# Mutating a minibinder against a Cronobacter DUF2384 protein

The target, a DUF2384 domain-containing protein from Cronobacter, possibly just one domain of it: MKRAGQSSEPAHAVPLQARNRERLDALRQTVLDESRWLSAGEVSLAAGAALKNPSATANRWKQAGKVFALPVNGKDRYPAWAFDEGGQPLPSLKSILALFREKTPWTIALWFHSPNAWLGGEKPKDRLKADPQAVLDAAKAEAEGPMHG

The starting binder, 92 residues long: DEVIIIFIDPKDADPDVIKEKILEIAKKKPPVAVIRIGNVSVRITRDPKTGLYTFMIITKKAMEVFILDAEDLADEKDLEELVKIILKFLKQ

Structure prediction before any mutation:
């Protein structure tokens, strides 16, 4: 806008909630950039499916709670880290996602892509294949909320 | 590799206590920190590339995300607004 898009002098006069959207959008873009996000067709192809509807396998797995998808430009996108070398959903993922059934897809994506206190600061997505039980335990600690002490 | 987990009894959770803990965490810059207040969990992470702090306010039913930089945390009004949001979730 004026002066080469310089932010206004009273930036902190604007409430934090009103300013949060741009930063949240940038965080979400970082999540998208951090991983390979597959189309439903790519998921089905990796699984060896030869179907008339190439999205059928991915949609079935999403509906069964075996994977989750982010809505990106009106299309489902699936994180590559959710699948094994044969293109199948990681077995542990269903149990973890069940703890997040009331959360939005972006909440789930942000959880997997953020450092986690119960994982010593590692991201759940990076620990999932090597130690799925630790990731499940971390999800129990956070997704269900704090237990009364 | 110093993770911080702080427990605050909801009966002791006044704005100044919560503000103080947030500022302590921001000073120490742990890879991740959590403030637990009853049924509310506030997870704080810092991106070393951007210096941005992500506050995830987690309850049983919801998760809300706020992103603040160091200047926001140093601003009394922004910090007070964040603390008010956290306290609002305690009243669910």
């Amino acid at each position: 806008m004026k002066r080469a898009g310089q932010s206004s002098e009273p930036a902190h006069a604007v409430p934090l909630q009103a300013r949060n959207r741009e930063r949240l959008d940038a965080l979400r873009q970082t999540v998208l950039d951090e991983s390979r996000w597959l189309s439903a067709g790519e998921v089905s192809l990796a699984a060896g499916a030869a179907l008339k509807n190439p999205s059928a396998t991915a949609n079935r797995w999403k509906q069964a709670g075996k994977v989750f998808a982010l809505p990106v430009n009106g299309k489902d996108r699936y994180p590559a880290w959710a699948f094994d070398e044969g293109g199948q959903p990681l077995p542990s993922l269903k149990s973890i996602l069940a703890l997040f059934r009331e959360k939005t897809p972006w909440t789930i994506a942000l959880w997997f892509h953020s450092p986690n206190a119960w994982l010593g600061g590692e991201k759940p997505k990076d620990r999932l294949k090597a130690d799925p039980q630790a990731v499940l335990d971390a999800a129990k600690a956070e997704a269900e909320g704090p237990m009364h002490g | 590799d110093e993770v911080i987990i702080i427990f605050i009894d909801p009966k002791d959770a006044d704005p100044d206590v919560i503000k103080e803990k947030i500022l302590e965490i921001a000073k120490k810059k742990p890879p991740v920190a959590v403030i637990r207040i009853g049924n509310v969990s506030v997870r704080i992470t810092r991106d070393p590339k951007t210096g941005l702090y992500t506050f995830m306010i987690i309850t049983k039913k919801a998760m809300e995300v706020f992103i603040l930089d160091a200047e926001d945390l140093a601003d009394e009004k922004d910090l007070e607004e964040l603390v008010k949001i956290i306290l609002k979730f305690l009243k669910q």

The binder's fifth strand lies along the target helix carrying Asn20 and Arg23, while its other strands cover the Pro115–Trp118 loop and the region around Glu142. All structures and outcomes here come from prediction, with nothing measured at the bench. Each mutant is built on and compared with the baseline, the best design so far.

## The binder's sheet and its edge

In V34I+M63S+I67A, the binder's Val34 starts against target Trp118, Met63 against Lys103 and Thr107, and Ile67 against Arg23, Leu24 and Leu27. The mutant ranks worse. Ile34 adds contacts and Ser63 hydrogen-bonds to Thr107, but Ala67 reaches neither leucine, and binder Arg43 loses its bonds to the target. Reduced hydrophobic burial may contribute.

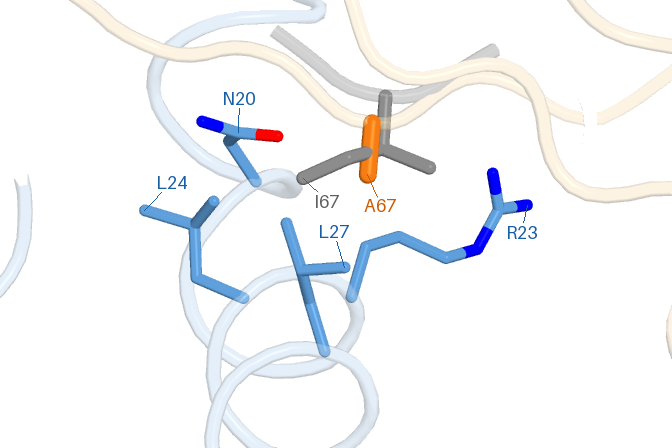
I67A beside target Asn20, Arg23, Leu24 and Leu27, with the old side chain gray, the new one orange and target residues blue. In every panel, a dashed line is a polar contact in that particular model; the text goes by what most predictions agree on, which may be fewer bonds.

R36A+A62S+E81I replaces Arg36, which touches target Trp118 and Pro146 and bonds to the Ala141 backbone; Ala62, which grazes Lys103; and Glu81, which meets Pro15, Leu16 and Gln17. Predicted affinity is about unchanged. Ala36 keeps only Pro146 and Ile81 only Leu16, so the lost hydrogen bonds seem dispensable or compensated.

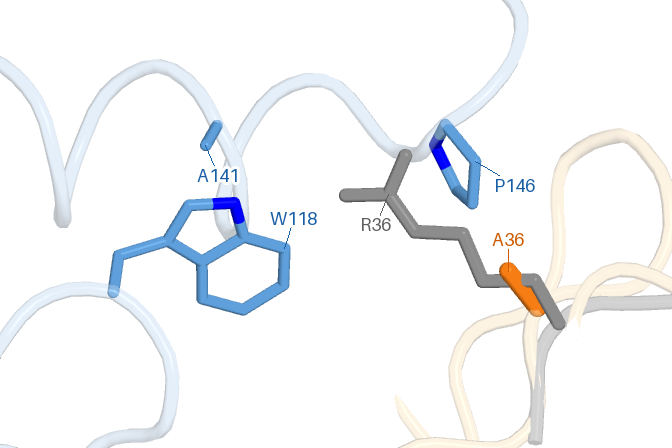
R36A with target Trp118, Ala141 and Pro146.

R36K+T45S+I67V revisits Arg36 and Ile67, along with Thr45, which rests on target Pro115. The calculation favors it, making it the baseline. Lys36 keeps the Ala141 bond, Ser45 stays on Pro115, and Val67 still bonds to Asn20 and Arg23 through its backbone. Binder Ile5 gains Trp118, Val34 gains Ala117, and Ser41 bonds to the Glu142 backbone. Smaller side chains may let the sheet settle closer. Val67 also gives up both leucines, so that loss alone hardly explains the alanine mutant.

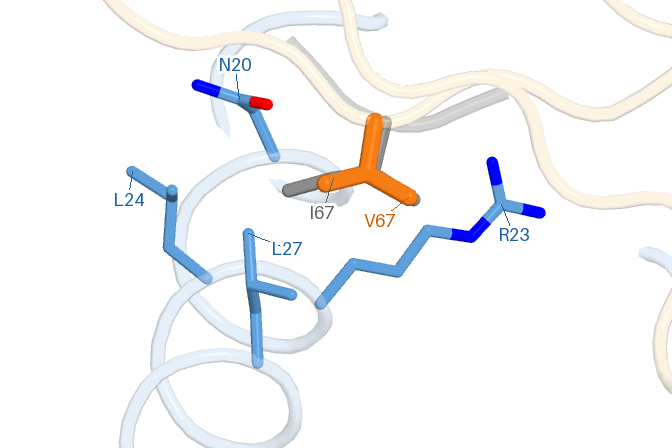
I67V with target Asn20, Arg23, Leu24 and Leu27.

Next is V32E+M63F+D72S. Val32 covers target Pro115 through Ala117, Met63 touches Lys103, Thr107 and Trp111, and Asp72 forms salt bridges with Arg19 and Arg23. Predicted affinity is much lower. Glu32 puts a charge against a largely nonpolar patch, Phe63 misses Trp111, and Ser72 loses the salt bridges. Any of these could be costly.

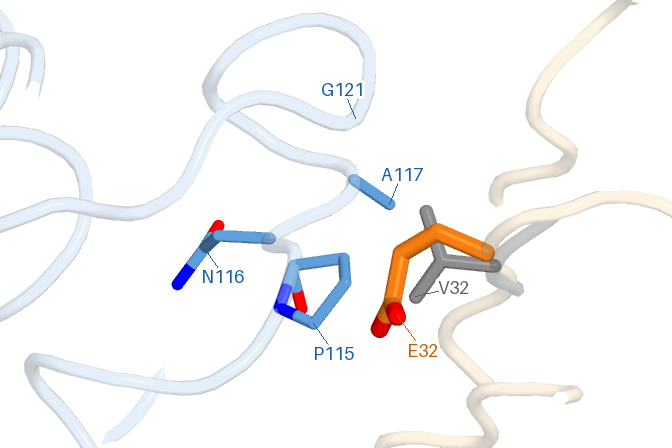
V32E with target Pro115, Asn116, Ala117 and Gly121.

V3L+F66T changes Val3, next to target Ala117 and Gly120, and Phe66, which only brushes Asn20. This one is disfavored by the calculation. Leu3 trades Ala117 for Gly121, Thr66 hydrogen-bonds to Asn20, and binder Val34 loses Trp118. The added bond apparently cannot pay for the altered packing.

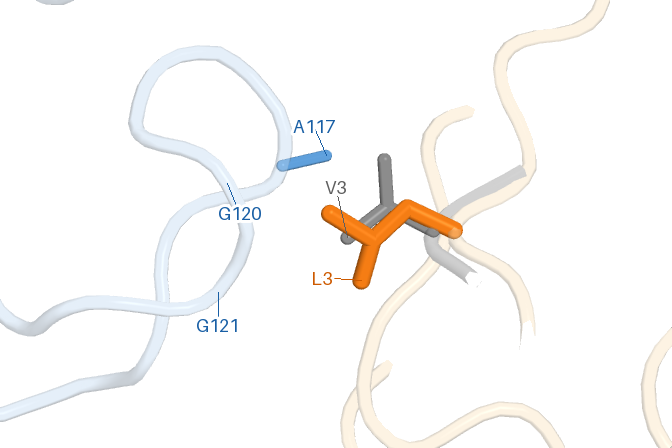
V3L with target Ala117, Gly120 and Gly121.

## Around the target's Pro115–Trp118 loop

R43K+M63H+L68V alters Arg43, which bonds to the target's Pro115 backbone and touches Asn116; Met63, by Lys103, Thr107 and Trp111; and Leu68, on Leu16. It ranks about level with the baseline. Lys43 preserves the bond and Val68 the Leu16 contact, plausibly because each resembles its predecessor. His63 retains only Thr107, with no evident net cost.

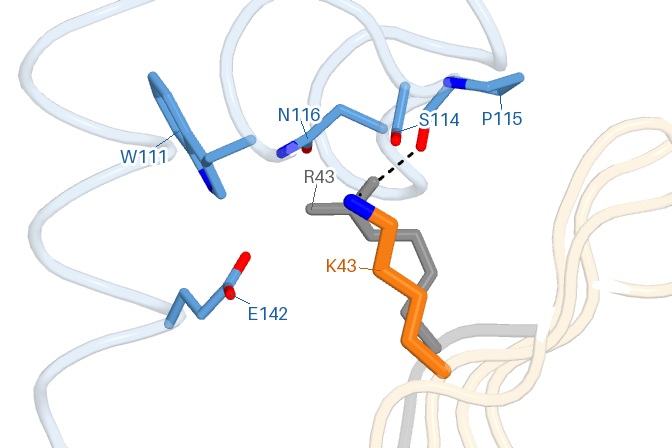
R43K with target Trp111, Ser114, Pro115, Asn116 and Glu142.

In I5S+F7L+A33Q, the original Ile5 and Phe7 both lean on target Trp118, and Ala33 sits at the fringe of Ala117. Predicted affinity drops. Ser5 hardly reaches the tryptophan, while Leu7 and Gln33 make no lasting target contact. Stripping hydrophobic cover from the indole ring is a likely cause.

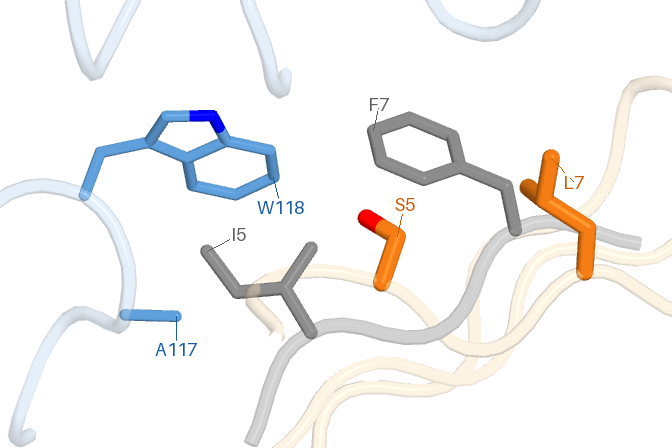
I5S and F7L with target Ala117 and Trp118.

F7L+F66Y+D75S repeats the Phe7 mutation by target Trp118 and changes Phe66 and Asp75, which skim Asn20 and His12, respectively. The calculation has no real preference. Leu7 again loses contact, Tyr66 touches and hydrogen-bonds to Gln17, and Ser75 meets His12. Unless those gains mask a cost, the previous drop probably owes more to I5S or A33Q.

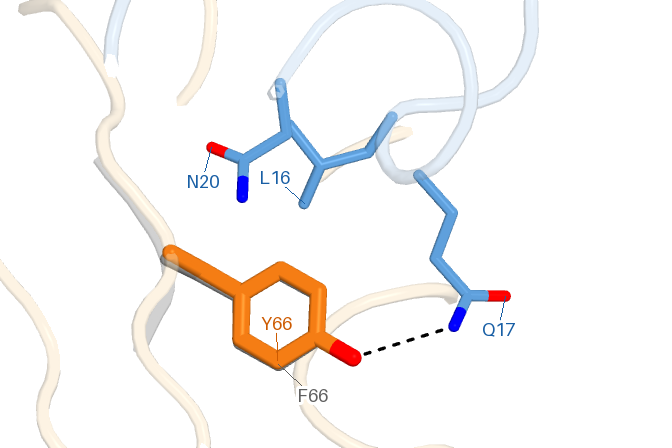
F66Y with target Leu16, Gln17 and Asn20.

## The fifth strand and the Glu142 region

S41Y+V65N+V67T replaces Ser41, bonded to the target's Glu142 backbone; Val65, against Leu24 and Leu110; and Val67, against Arg23. The mutant ranks far worse. Tyr41 reaches Trp118, Glu142 and Pro146, but binder Lys36 loses its Ala141 bond. Thr67 keeps valine's contacts, whereas Asn65 leaves both leucines. A polar group at that greasy spot and crowding at position 41 are both suspects.

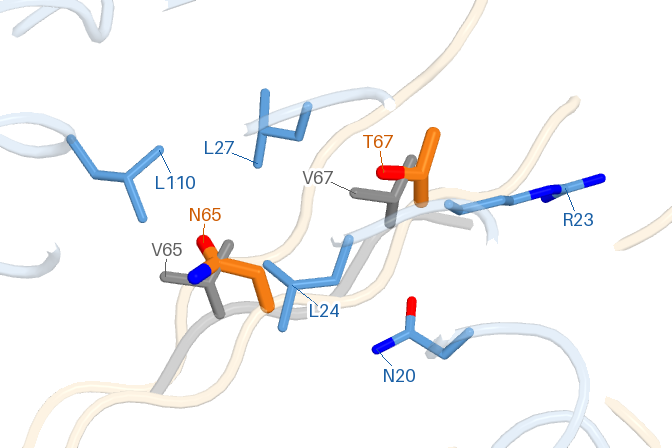
V67T and V65N with target Asn20, Arg23, Leu24, Leu27 and Leu110.

K60S+M63S shortens Lys60, whose backbone bonds to target Lys103 and Ala143, and Met63, which contacts Lys103, Thr107 and Trp111. Predicted affinity is higher, and both mutations enter the baseline. Ser60 keeps the Lys103 bond, and Ser63 gives up Trp111 but bonds to Thr107. Elsewhere, binder Glu64 gains a bond to Gln17. Removing a positive charge near Lys103 may help, though the mutations are not tested separately.

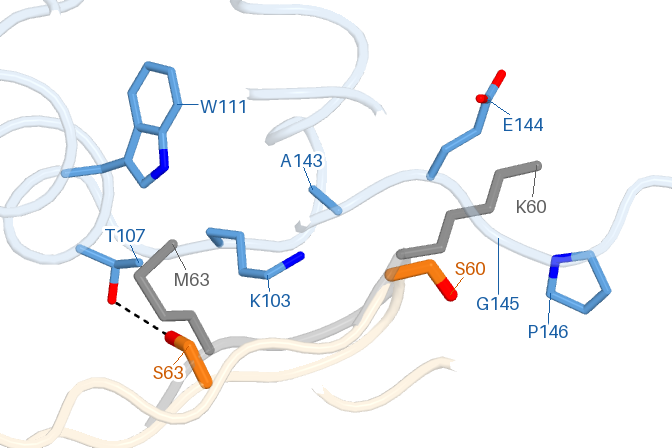
K60S and M63S with target Lys103, Thr107, Trp111 and Ala143 through Pro146.

S41L+R43Y+V67Y swaps out Ser41, on target Glu142; Arg43, bonded to Pro115; and Val67, now touching Arg23 and Leu27. The calculation strongly disfavors it. Leu41 stays on Glu142, Tyr43 bonds to the Pro115 and Asn116 backbone, and Tyr67 adds Ala26. However, binder Ile5 and Phe7 lose Trp118 and Val34 loses Ala117, as though the extra bulk props the sheet away.

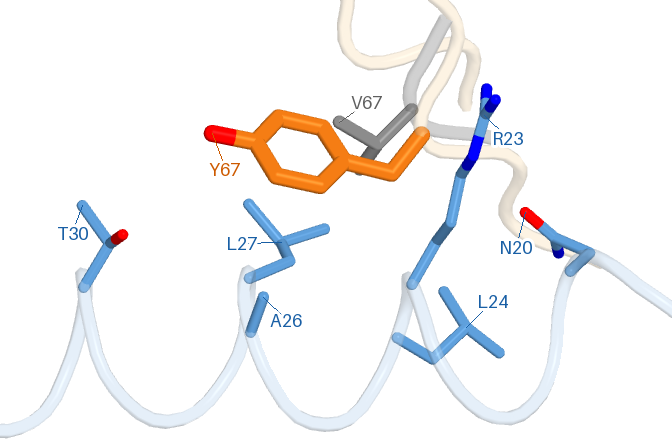
V67Y with target Asn20, Arg23, Leu24, Ala26, Leu27 and Thr30.

With V32L+E64Y+F66L, the outgoing residues are Val32 on target Pro115 through Ala117, Glu64 bonded to Gln17, and Phe66, which in this baseline spans Leu16, Gln17 and Asn20. Predicted affinity falls sharply. Leu32 retains only Ala117, Leu66 only Asn20, and Tyr64 finds no stable partner. Hydrophobicity alone seems insufficient, with shape probably mattering too.

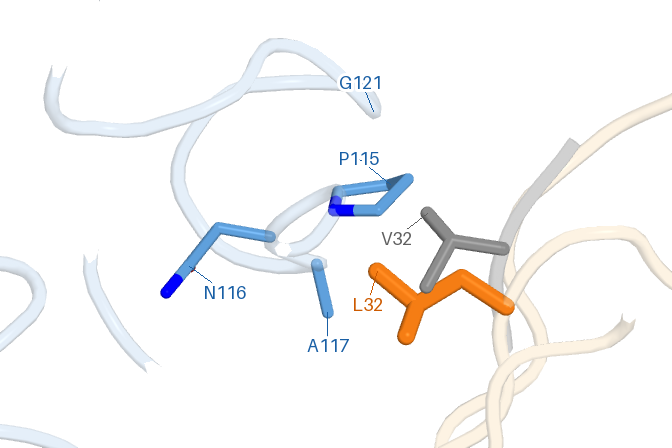
V32L with target Pro115, Asn116, Ala117 and Gly121.

S41K+I85Q changes Ser41, beside target Glu142, and Ile85, against Gln17. It ranks much worse. Lys41 bonds to the Ala141 and Glu142 backbone, while Gln85 nearly loses Gln17. Binder Val3, Phe7 and Val34 all shed contacts with the target's Ala117–Gly120 stretch. Every enlargement of Ser41 has accompanied a large drop, suggesting limited room, though none is tested alone.

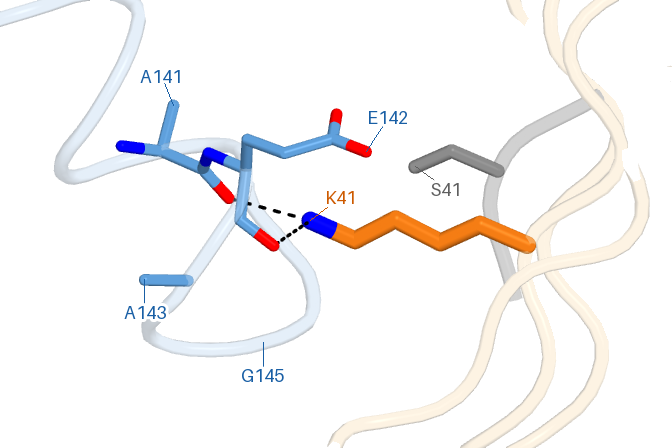
S41K with target Ala141, Glu142, Ala143 and Gly145.

## Along the target's Leu16–Arg23 face

R43N+S63M+F66W replaces Arg43, bonded to the target's Pro115 backbone; Ser63, by Lys103 and Thr107; and Phe66, across Leu16, Gln17 and Asn20. This mutant is favored by the calculation and becomes the baseline. Asn43 bonds to Glu142 instead, the restored Met63 regains Trp111, and Trp66 covers the same residues with a larger ring. Better burial is a plausible reason. Methionine's return also hints that K60S drove the earlier gain.

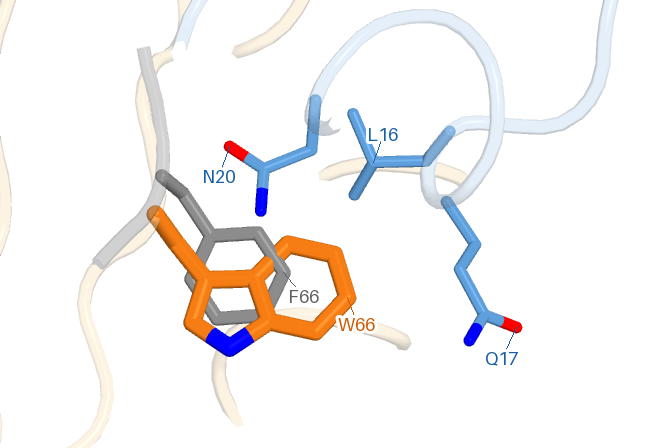
F66W with target Leu16, Gln17 and Asn20.

In L52E+A62R, Leu52 starts against target Arg23 and Ala62 at the edge of Lys103. Predicted affinity holds roughly steady. Glu52 forms a salt bridge with Arg23, while Arg62 stays peripheral. That arginine already has acidic partners on the binder, so another may only offset the lost packing.

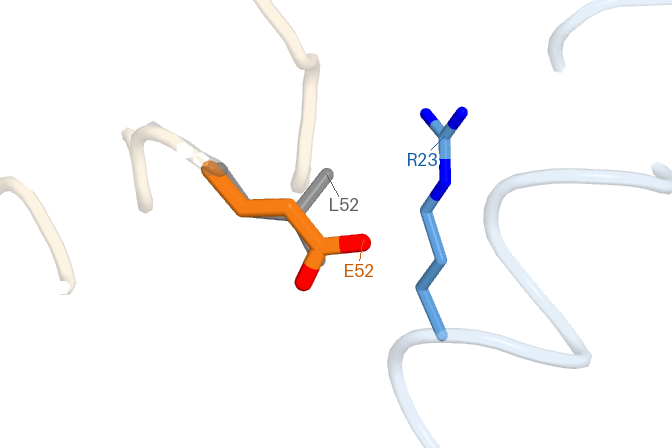
L52E with target Arg23.

L68I+D75T changes Leu68, on target Leu16, and Asp75, on His12. The ranking is essentially the same. Both replacements keep those contacts, suggesting that these positions tolerate similarly sized side chains.

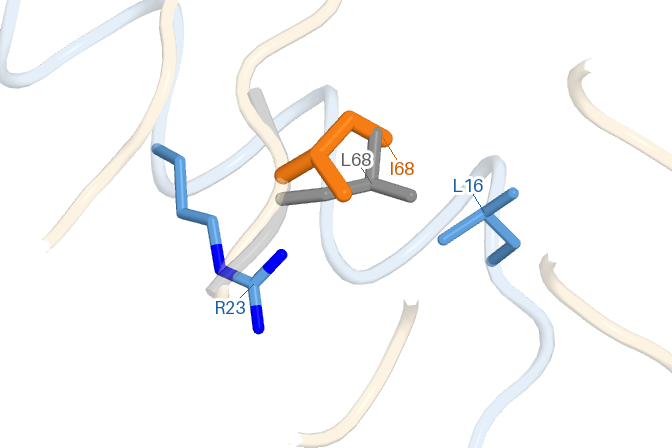
L68I with target Leu16 and Arg23.

## The whole interface

The best design carries R36K+R43N+T45S+K60S+F66W+I67V, ranks far better than the start, and has a confidently predicted interface: DEVIIIFIDPKDADPDVIKEKILEIAKKKPPVAVIKIGNVSVNISRDPKTGLYTFMIITSKAMEVWVLDAEDLADEKDLEELVKIILKFLKQ

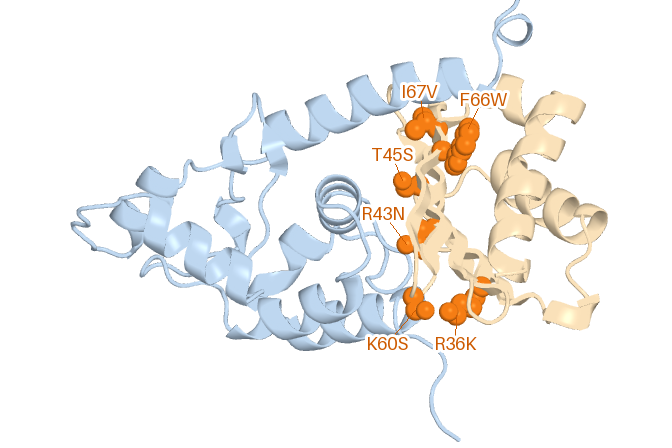
The final complex, with the target pale blue, the binder pale orange and side chains that differ from the start shown as orange spheres.

Along the target helix, the predictions favor a strand whose backbone at binder positions 65 and 67 bonds to Asn20 and Arg23. Valine suits both, with Val65 covering target Leu24 and Leu110. Between them, a large aromatic at 66 lies across Leu16, Gln17 and Asn20. Binder Asp69, Asp72 and Asp78 supply negative charge for target Arg19 and Arg23.

At the target's Pro115–Trp118 loop, they favor compact hydrophobics: binder Val3, Ile5, Val32 and Val34. Near target Glu142, small polar residues such as Ser41 and Asn43 fit, with Lys36 reaching the Ala141 backbone. Serine at 60 suits the approach to target Lys103, and methionines at 56 and 63 cover Trp111, although 63 tolerates some variation.

Since mutations always come in groups, the warnings are inferences. Avoid enlarging binder positions 32, 41 or 67, putting polar residues at 5 or 65, or removing the charge or ring at 72 and 66, respectively. Be especially wary of new hydrogen bonds that come at the expense of packing around the target's Ala117 and Trp118.